Client: The target is a bacterial helix-turn-helix family protein, and the site mixes small hydrophobic side chains with serines, charges and exposed backbone. How does an antibody Fv cover the greasy parts while satisfying the polar groups between them?

The target sequence is: MQVRIKEIMVEKGVSSVSLADTIGVSKVTVSNLINNKTMPSVETLEKIASALDVPMWQLFASPVEVTDKSELTALIQYKENFYKADTIEELENIVAKIKVK

The starting antibody is: VH: EVQLQQSGPELEKPGASVKISCKASGYTFLYATINWVKQSNGKSLEWIGNIFPGNGKTSYNQKFKGRATLTVDKSSSTAYMQLKSLTSEDSAVYYCARGDLLTDSLDYWGQGTTLTVSS VL: DIQMTQSPASLSASVGETVTITCRASKNVDKFVAWYQQKQGKSPQLLVYNANNLGEGVPSRFSGSGSGTQFSLKINSLQPEDFGSYYCQHDAEYPFTFGGGTKLEIK

The predicted pose of the binder on its target:
Amino acid sequence: MQVRIKEIMVEKGVSSVSLADTIGVSKVTVSNLINNKTMPSVETLEKIASALDVPMWQLFASPVEVTDKSELTALIQYKENFYKADTIEELENIVAKIKVK
Amino acid sequence: EVQLQQSGPELEKPGASVKISCKASGYTFLYATINWVKQSNGKSLEWIGNIFPGNGKTSYNQKFKGRATLTVDKSSSTAYMQLKSLTSEDSAVYYCARGDLLTDSLDYWGQGTTLTVSS
Amino acid sequence: DIQMTQSPASLSASVGETVTITCRASKNVDKFVAWYQQKQGKSPQLLVYNANNLGEGVPSRFSGSGSGTQFSLKINSLQPEDFGSYYCQHDAEYPFTFGGGTKLEIK
């Protein structure tokens, strides 16, 4: 499971405590997310993307890499369901469906 | 060689304002926070607040909110702390310190700026 | 605000001894505690972050431990350059707060 939260935080100059404060979670929660110890909900991912001022797909793939390469593999748990996305487009579609429901 | 070079000592009267500078070098200024810490009587340490150089966002200790103002000048890699409505209790050494984005720890400190407020 | 209660306030020890400084948080701060050393007339320097990780260039005779509300800094085999003041600090949430400090003096 590859989530670029840590990389984007550094690129955007956002600290762990600041991110936690902005999205209304503990610093423990942020630490677990950036160290890939927990699978974030889609709702949490949306809050993180908003707080980092990036579109949600960038949480999973670098803009530089999307044009040239590597398949994305994302596994998302929302409530009792798991979703797998192998491209950015598939991931965005999963997020869109969850937000509507 | 990360360095934070602070401006020199200040002597002020009650009611005045002071602005202390902190020039950063040896790292990319936008990739860390600048924190400000007050040391009273050579012992007690108090966090004043921090600033994110990239967007100027600040967080303040409530004790200093309204009296302390943190700013940055990105072109010169310099952070500033302005403290207004000074009292004798503001006499202290003030440090700037670099905050790591991932751990939030204060890994490099300036040499300190002594502020004396006396009537 | 989270209070950090540090003990002892002062400590006398001889070169070669092992000492332990403790810090208690008023609220669970997980591992988000740092330790700083301040030698007389100097700025603080980072010793430990996230409870048990040594800062860059910090000698291995220093070690940190603890989680939740109880934390310790241990200094094995004291050296002359280790005398000074030590501070704990939490960074779990804003505002960051420091312990009252421990002055370590040569006996």

Consultant: Every structure and binding outcome here is computed, with nothing measured. H: and L: mark the antibody's heavy and light chains, each numbered sequentially, and unprefixed residues are the target's.

Initially, CDR-H3 hydrogen-bonds to S15, S16, V17 and K27, while H:D104 and L:D91 form salt bridges with K27. H:F52 lies against V14, S15 and S18, and light-chain aromatics cover V17 and V28. Each variant is compared with the parent, the best design so far.

Client: Can H:Y31W, H:L101F and L:D30L together be regarded as beneficial?

Consultant: No, they are predicted to be strongly detrimental. In the parent, H:Y31 grazes V10 and E11, L:D30 rests against V28, and H:L101 in CDR-H3 lies along V10 and G13 to S15, bonding backbone to backbone with S16. The variant has no reliable docked arrangement. Extra bulk may be responsible, but no single change can be blamed.

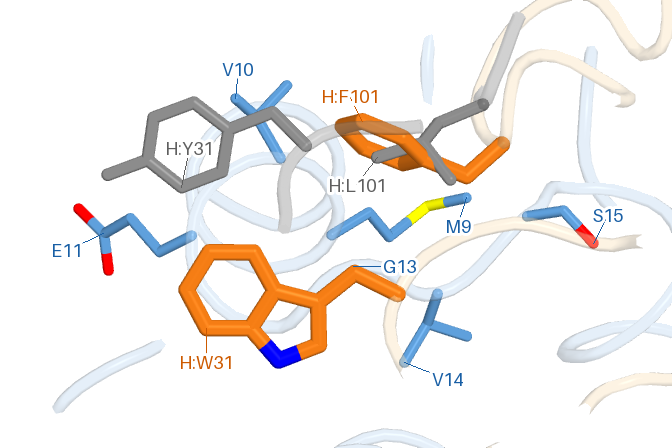
H:L101F and H:Y31W near target M9, V10, E11 and G13 to S15, with old side chains gray, new ones orange and target residues blue. Dashes in these pictures mark polar contacts in a single prediction; only those that persist from model to model count as bonds in the text.

Client: What's the effect of L:F32Y on binding?

Consultant: Negative, by prediction. This CDR-L1 phenylalanine contacts K27, V28 and S31, whereas tyrosine keeps only K27 and V28. Its hydroxyl gains no hydrogen bond to the target, so it may be awkward to accommodate.

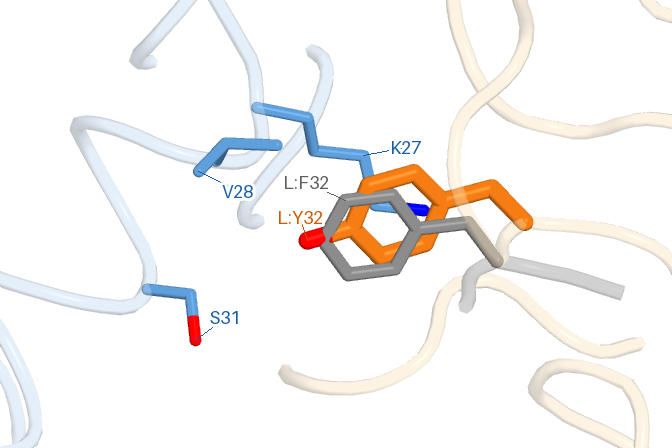
L:F32Y beside target K27, V28 and S31.

Client: What happens if we go with H:L101N and L:D91N?

Consultant: Predicted binding is roughly unchanged. H:N101 keeps V14 and the S16 backbone bond, trading its other packing for a hydrogen bond to the M9 backbone. In CDR-L3, L:N91 keeps its backbone bond to K27 and replaces the salt bridge with a hydrogen bond. H:Y31 also settles against E11, and H:F52 against G13. Gains and losses may cancel, and the parent stays.

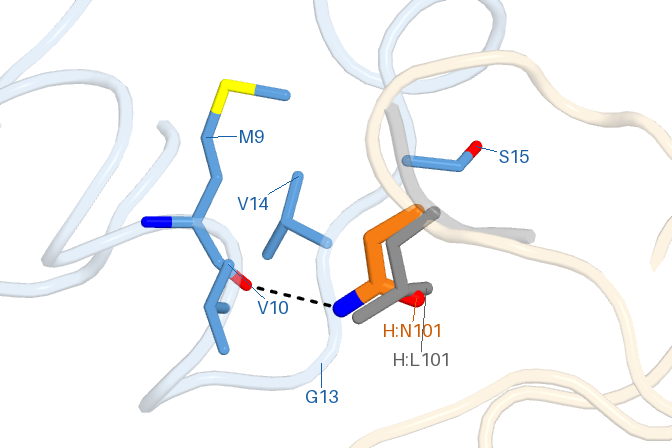
H:L101N with target M9, V10 and G13 to S15.

Client: Can H:F52Y, H:L101F and H:D104E be considered helpful?

Consultant: No, the prediction is much poorer, with no dependable placement on the target. All three enlarge contacting residues. The parent's H:D104 bonds to S15 and the V17 backbone while pairing with K27, so glutamate's extra carbon could misalign that network, though this variant doesn't isolate it.

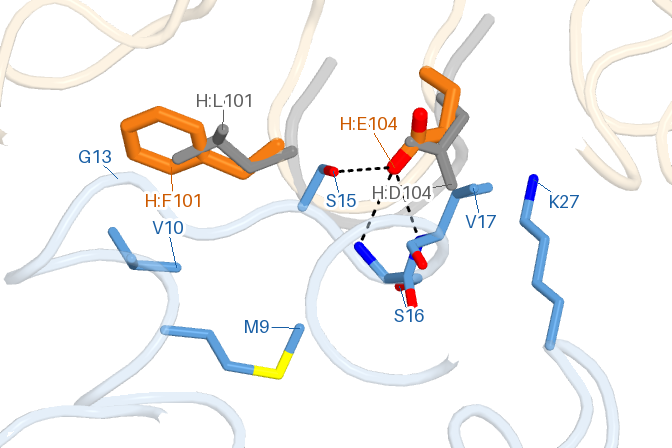
H:L101F and H:D104E with target M9, V10, G13, S15 to V17 and K27.

Client: What's the effect of H:F52W, H:L101I and H:D104G?

Consultant: Negative, and heavily so in the prediction. Again, no trustworthy complex emerges. Glycine removes the carboxylate linking S15, V17 and K27, a plausible cost. But tryptophan enlarges the ring beside V14, and isoleucine branches close to the backbone that meets S16, so the cause is unresolved.

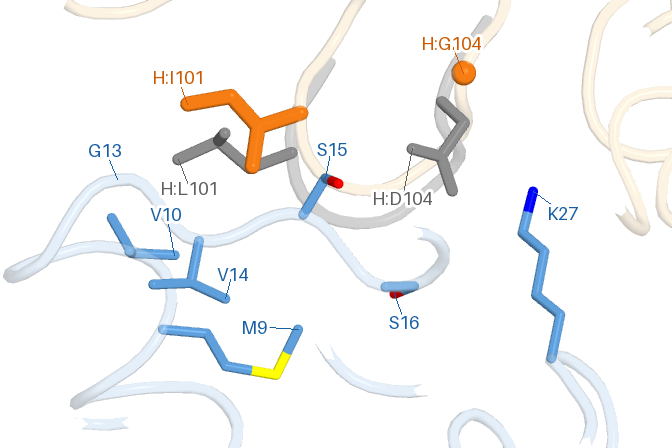
H:L101I and H:D104G with target M9, V10, G13 to S16 and K27.

Client: What happens to binding with H:Y31K?

Consultant: It is predicted to improve, making this the new parent. In CDR-H1, tyrosine brushes V10 and E11, while lysine only brushes V10. Those contacts don't explain the gain, although a positive charge near acidic E11 could help.

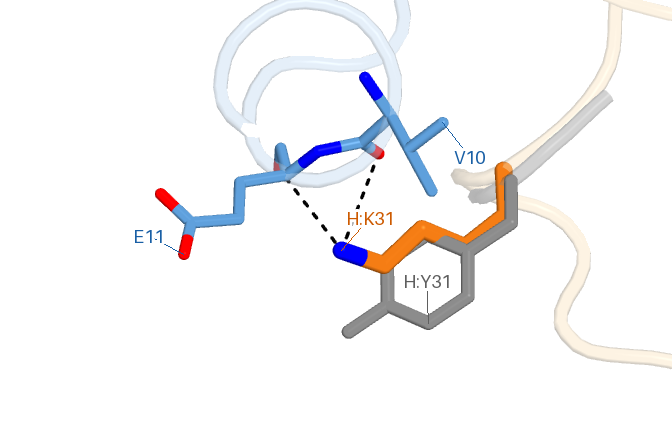
H:Y31K near target V10 and E11.

Client: Can H:I34M with H:L102I be regarded as beneficial?

Consultant: Yes, the pair is predicted to help, and both are carried forward. H:I102 in CDR-H3 retains leucine's packing against K6 and its backbone bond to S16. At H:34 in CDR-H1, neither residue makes lasting contact with the target. The contacts offer no explanation, and neither change can take the credit alone.

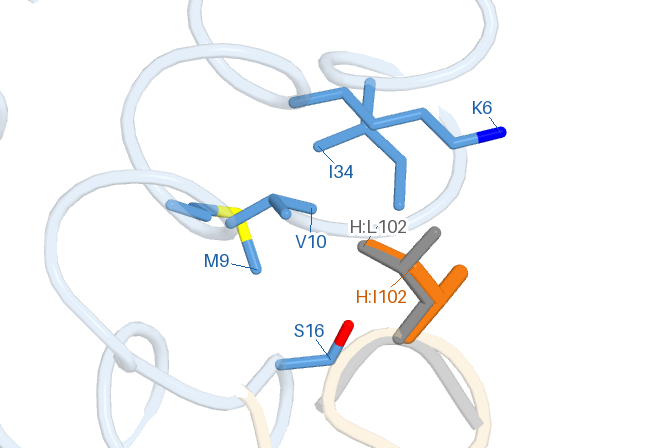
H:L102I with target K6, M9, V10, S16 and I34.

Client: And the effect of L:K31F?

Consultant: Neutral, as modelled. The CDR-L1 lysine has no persistent target contact, and phenylalanine only skims V28 and S31, probably burying too little surface to matter. The parent keeps lysine.

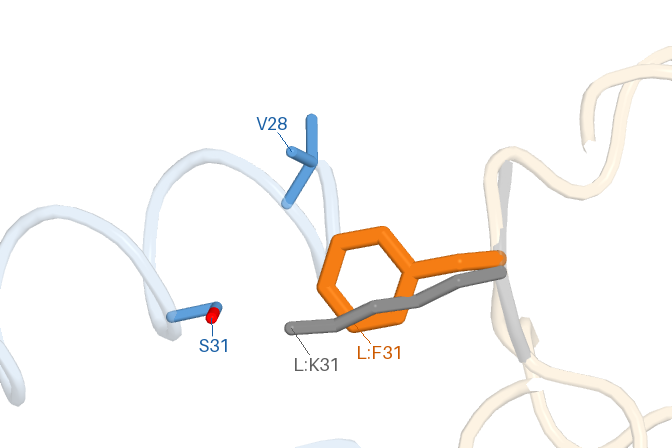
L:K31F near target V28 and S31.

Client: What if we go with H:F52L, H:L101P and L:D91E?

Consultant: Expected binding hardly moves, so the parent stands. H:L52 makes only glancing contact where the ring lay against V14, S15 and S18. H:P101 loses packing along G13 to S15 but keeps and adds to the backbone bonding with S16. L:E91 retains its backbone bond to K27 without the salt bridge. Meanwhile H:K31 reaches E11, and H:I102 reaches V10 and I34, perhaps compensating.

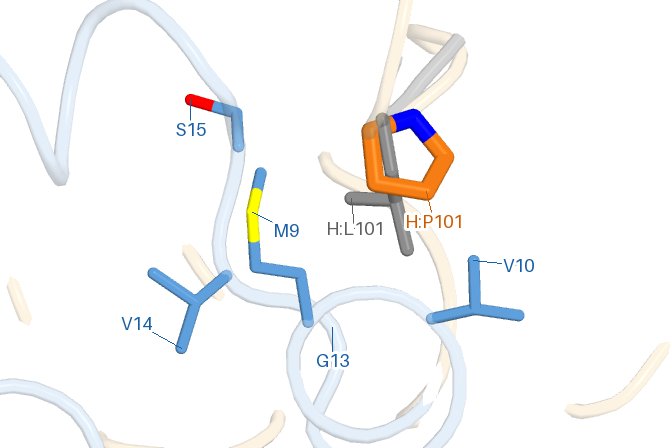
H:L101P with target M9, V10 and G13 to S15.

Client: Can H:F52H, H:G54S and L:E93R be counted as beneficial?

Consultant: Yes, predicted binding improves, and all three enter the parent. In CDR-H2, H:H52 keeps the V14 contact and hydrogen-bonds to both the side chain and backbone of S15. H:S54 lies against G13 and bonds to the K12 and G13 backbone, where glycine had no stable contact. H:L101 adds backbone bonding to S16, while L:R93, like the glutamate before it, only grazes V17. Satisfying the target loop's polar groups is a plausible reason, but the contributions aren't separated.

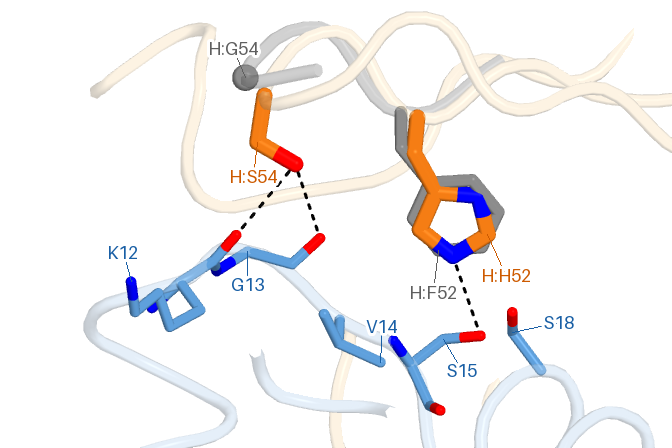
H:F52H and H:G54S with target K12 to S15 and S18.

Client: What's the effect of H:S54A?

Consultant: Neutral, according to the prediction. Removing the hydroxyl loses the bonds to K12 and G13 and leaves only light contact. Those bonds therefore seem dispensable and are unlikely to explain the previous gain alone. Serine stays.

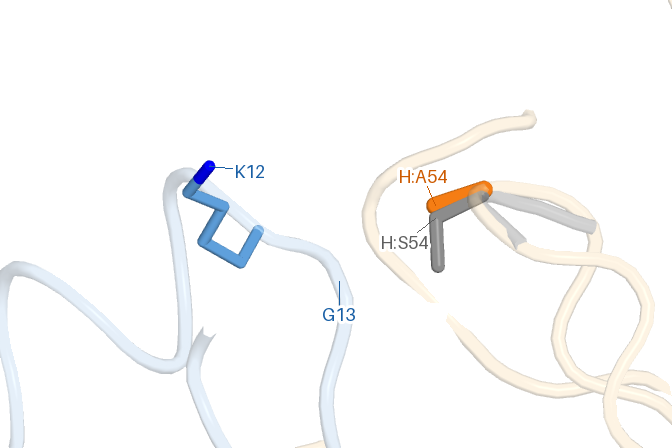
H:S54A beside target K12 and G13.

Client: What happens if we take H:L101Y, L:D30A and L:D91Q?

Consultant: Predicted binding gets much weaker. H:Y101 keeps leucine's contacts and adds a bond to the G13 backbone, and H:H52 gains packing against S15. However, L:A30 loosens from V28, and L:Q91 loses the K27 salt bridge while keeping the backbone bond. H:S54 also loses its packing with G13, as L:Y94 does with S18 and D21. Earlier variants lose that salt bridge without an overall penalty, so I suspect the large ring or the change beside V28, without being able to separate them.

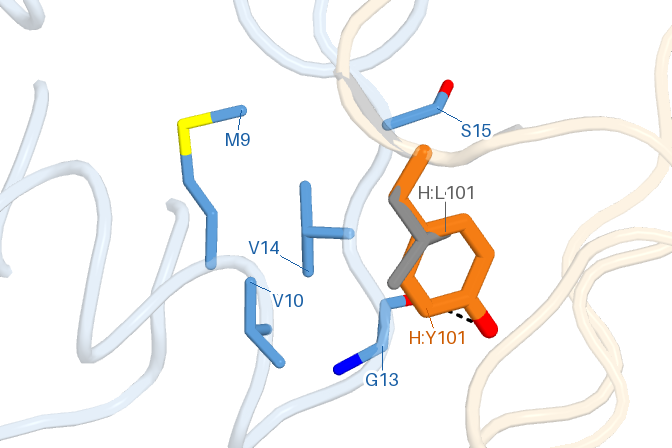
H:L101Y with target M9, V10 and G13 to S15.

Client: Can L:F96M be regarded as beneficial?

Consultant: No, it is predicted to be inconsequential, and phenylalanine stays. The CDR-L3 ring sits against V17, which methionine only brushes. L:Y94 and H:D104 also cover V17, which may cushion the loss.

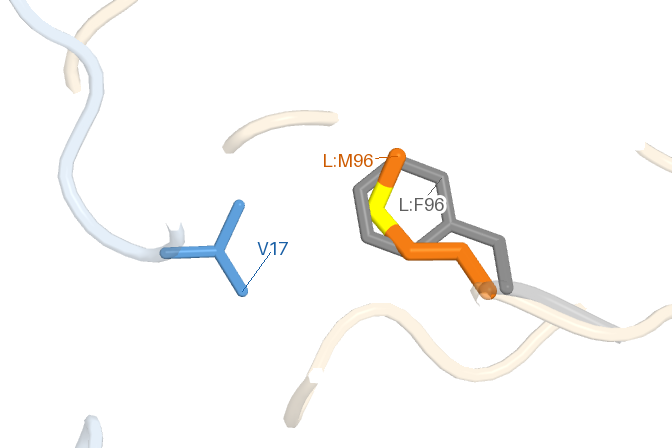
L:F96M beside target V17.

Client: What does H:L30I do?

Consultant: Nothing appreciable is predicted, so it isn't adopted. Both isomers only skim G13 from CDR-H1, so moving the branch presumably alters little at the interface.

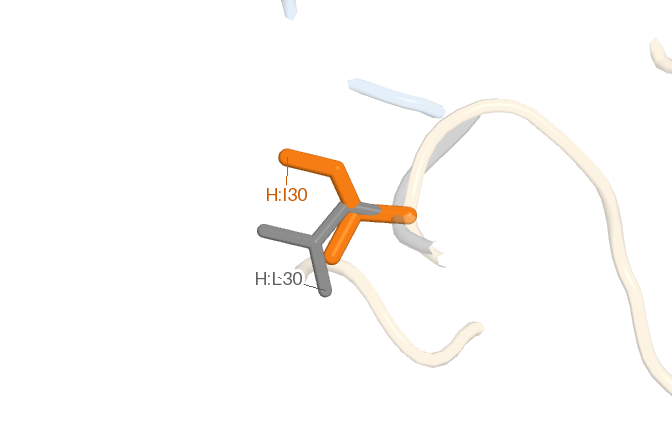
H:L30I, with no target residue near enough to draw.

Client: And if we go with H:L30A?

Consultant: Computed binding is roughly unchanged. Alanine has the same faint contact with G13, suggesting that side-chain size matters little here. The parent keeps leucine.

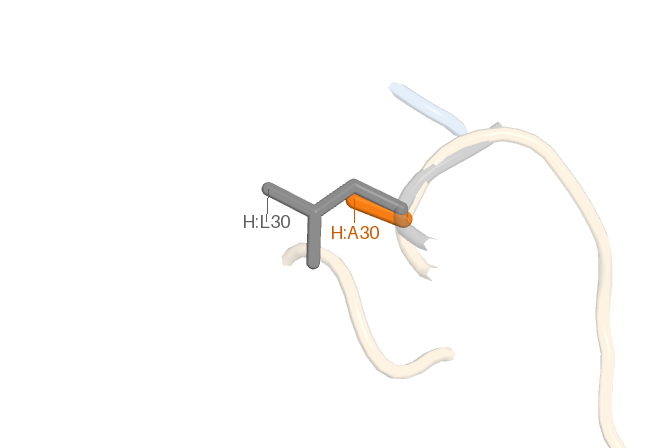
H:L30A, with no target residue within drawing range.

Client: Can L:K31R be considered helpful?

Consultant: No, it is predicted to make no real difference and isn't kept. Arginine preserves the charge and, like lysine, finds no lasting partner on the target.

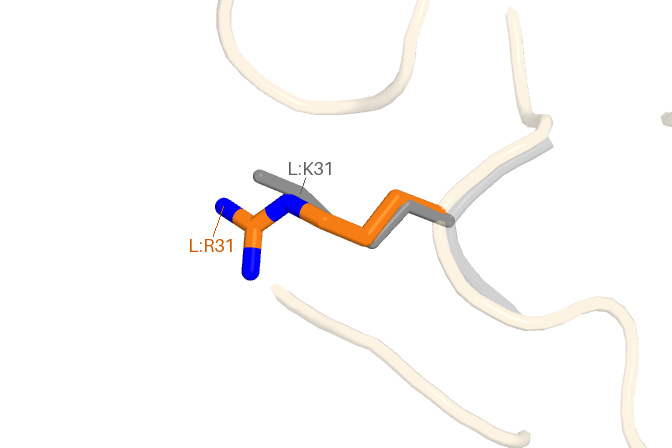
L:K31R, with no target residue close enough to show.

Client: Which design is best overall?

Consultant: The one carrying H:Y31K, H:I34M, H:F52H, H:G54S, H:L102I and L:E93R. It is predicted to bind far better than the start, with a confidently modelled interface in which H:K31 forms a salt bridge with E11.

Its sequence is: VH: EVQLQQSGPELEKPGASVKISCKASGYTFLKATMNWVKQSNGKSLEWIGNIHPSNGKTSYNQKFKGRATLTVDKSSSTAYMQLKSLTSEDSAVYYCARGDLITDSLDYWGQGTTLTVSS VL: DIQMTQSPASLSASVGETVTITCRASKNVDKFVAWYQQKQGKSPQLLVYNANNLGEGVPSRFSGSGSGTQFSLKINSLQPEDFGSYYCQHDARYPFTFGGGTKLEIK

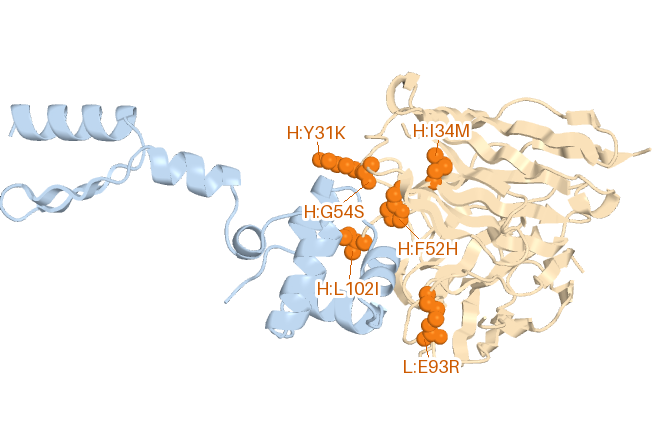
The whole final complex, with the target pale blue, the antibody pale orange and side chains that differ from the start as orange spheres.

Client: So what does this target want from a binder?

Consultant: The predictions favor a CDR-H3 that meets S16 through its backbone, with H:I102 against K6, and H:D104 joining S15, V17 and K27. Around that core they favor lysine at H:31 near E11, a polar ring at H:52 beside S15, and phenylalanine at L:32 against K27 and V28. H:K57 bonds to T22 and L:Y94 covers V17, S18 and D21, though neither is varied.

Leucine suits H:101, where asparagine and proline appear tolerated in combination, as do asparagine and glutamate at L:91. H:30, H:54, L:31 and L:96 accept the replacements tried.

Avoid tyrosine at L:32. Be wary of aromatics or isoleucine at H:101, larger rings at H:52, and replacing H:D104 or L:D30. Every variant with one of those changes is predicted to be far worse, although each carries other changes too.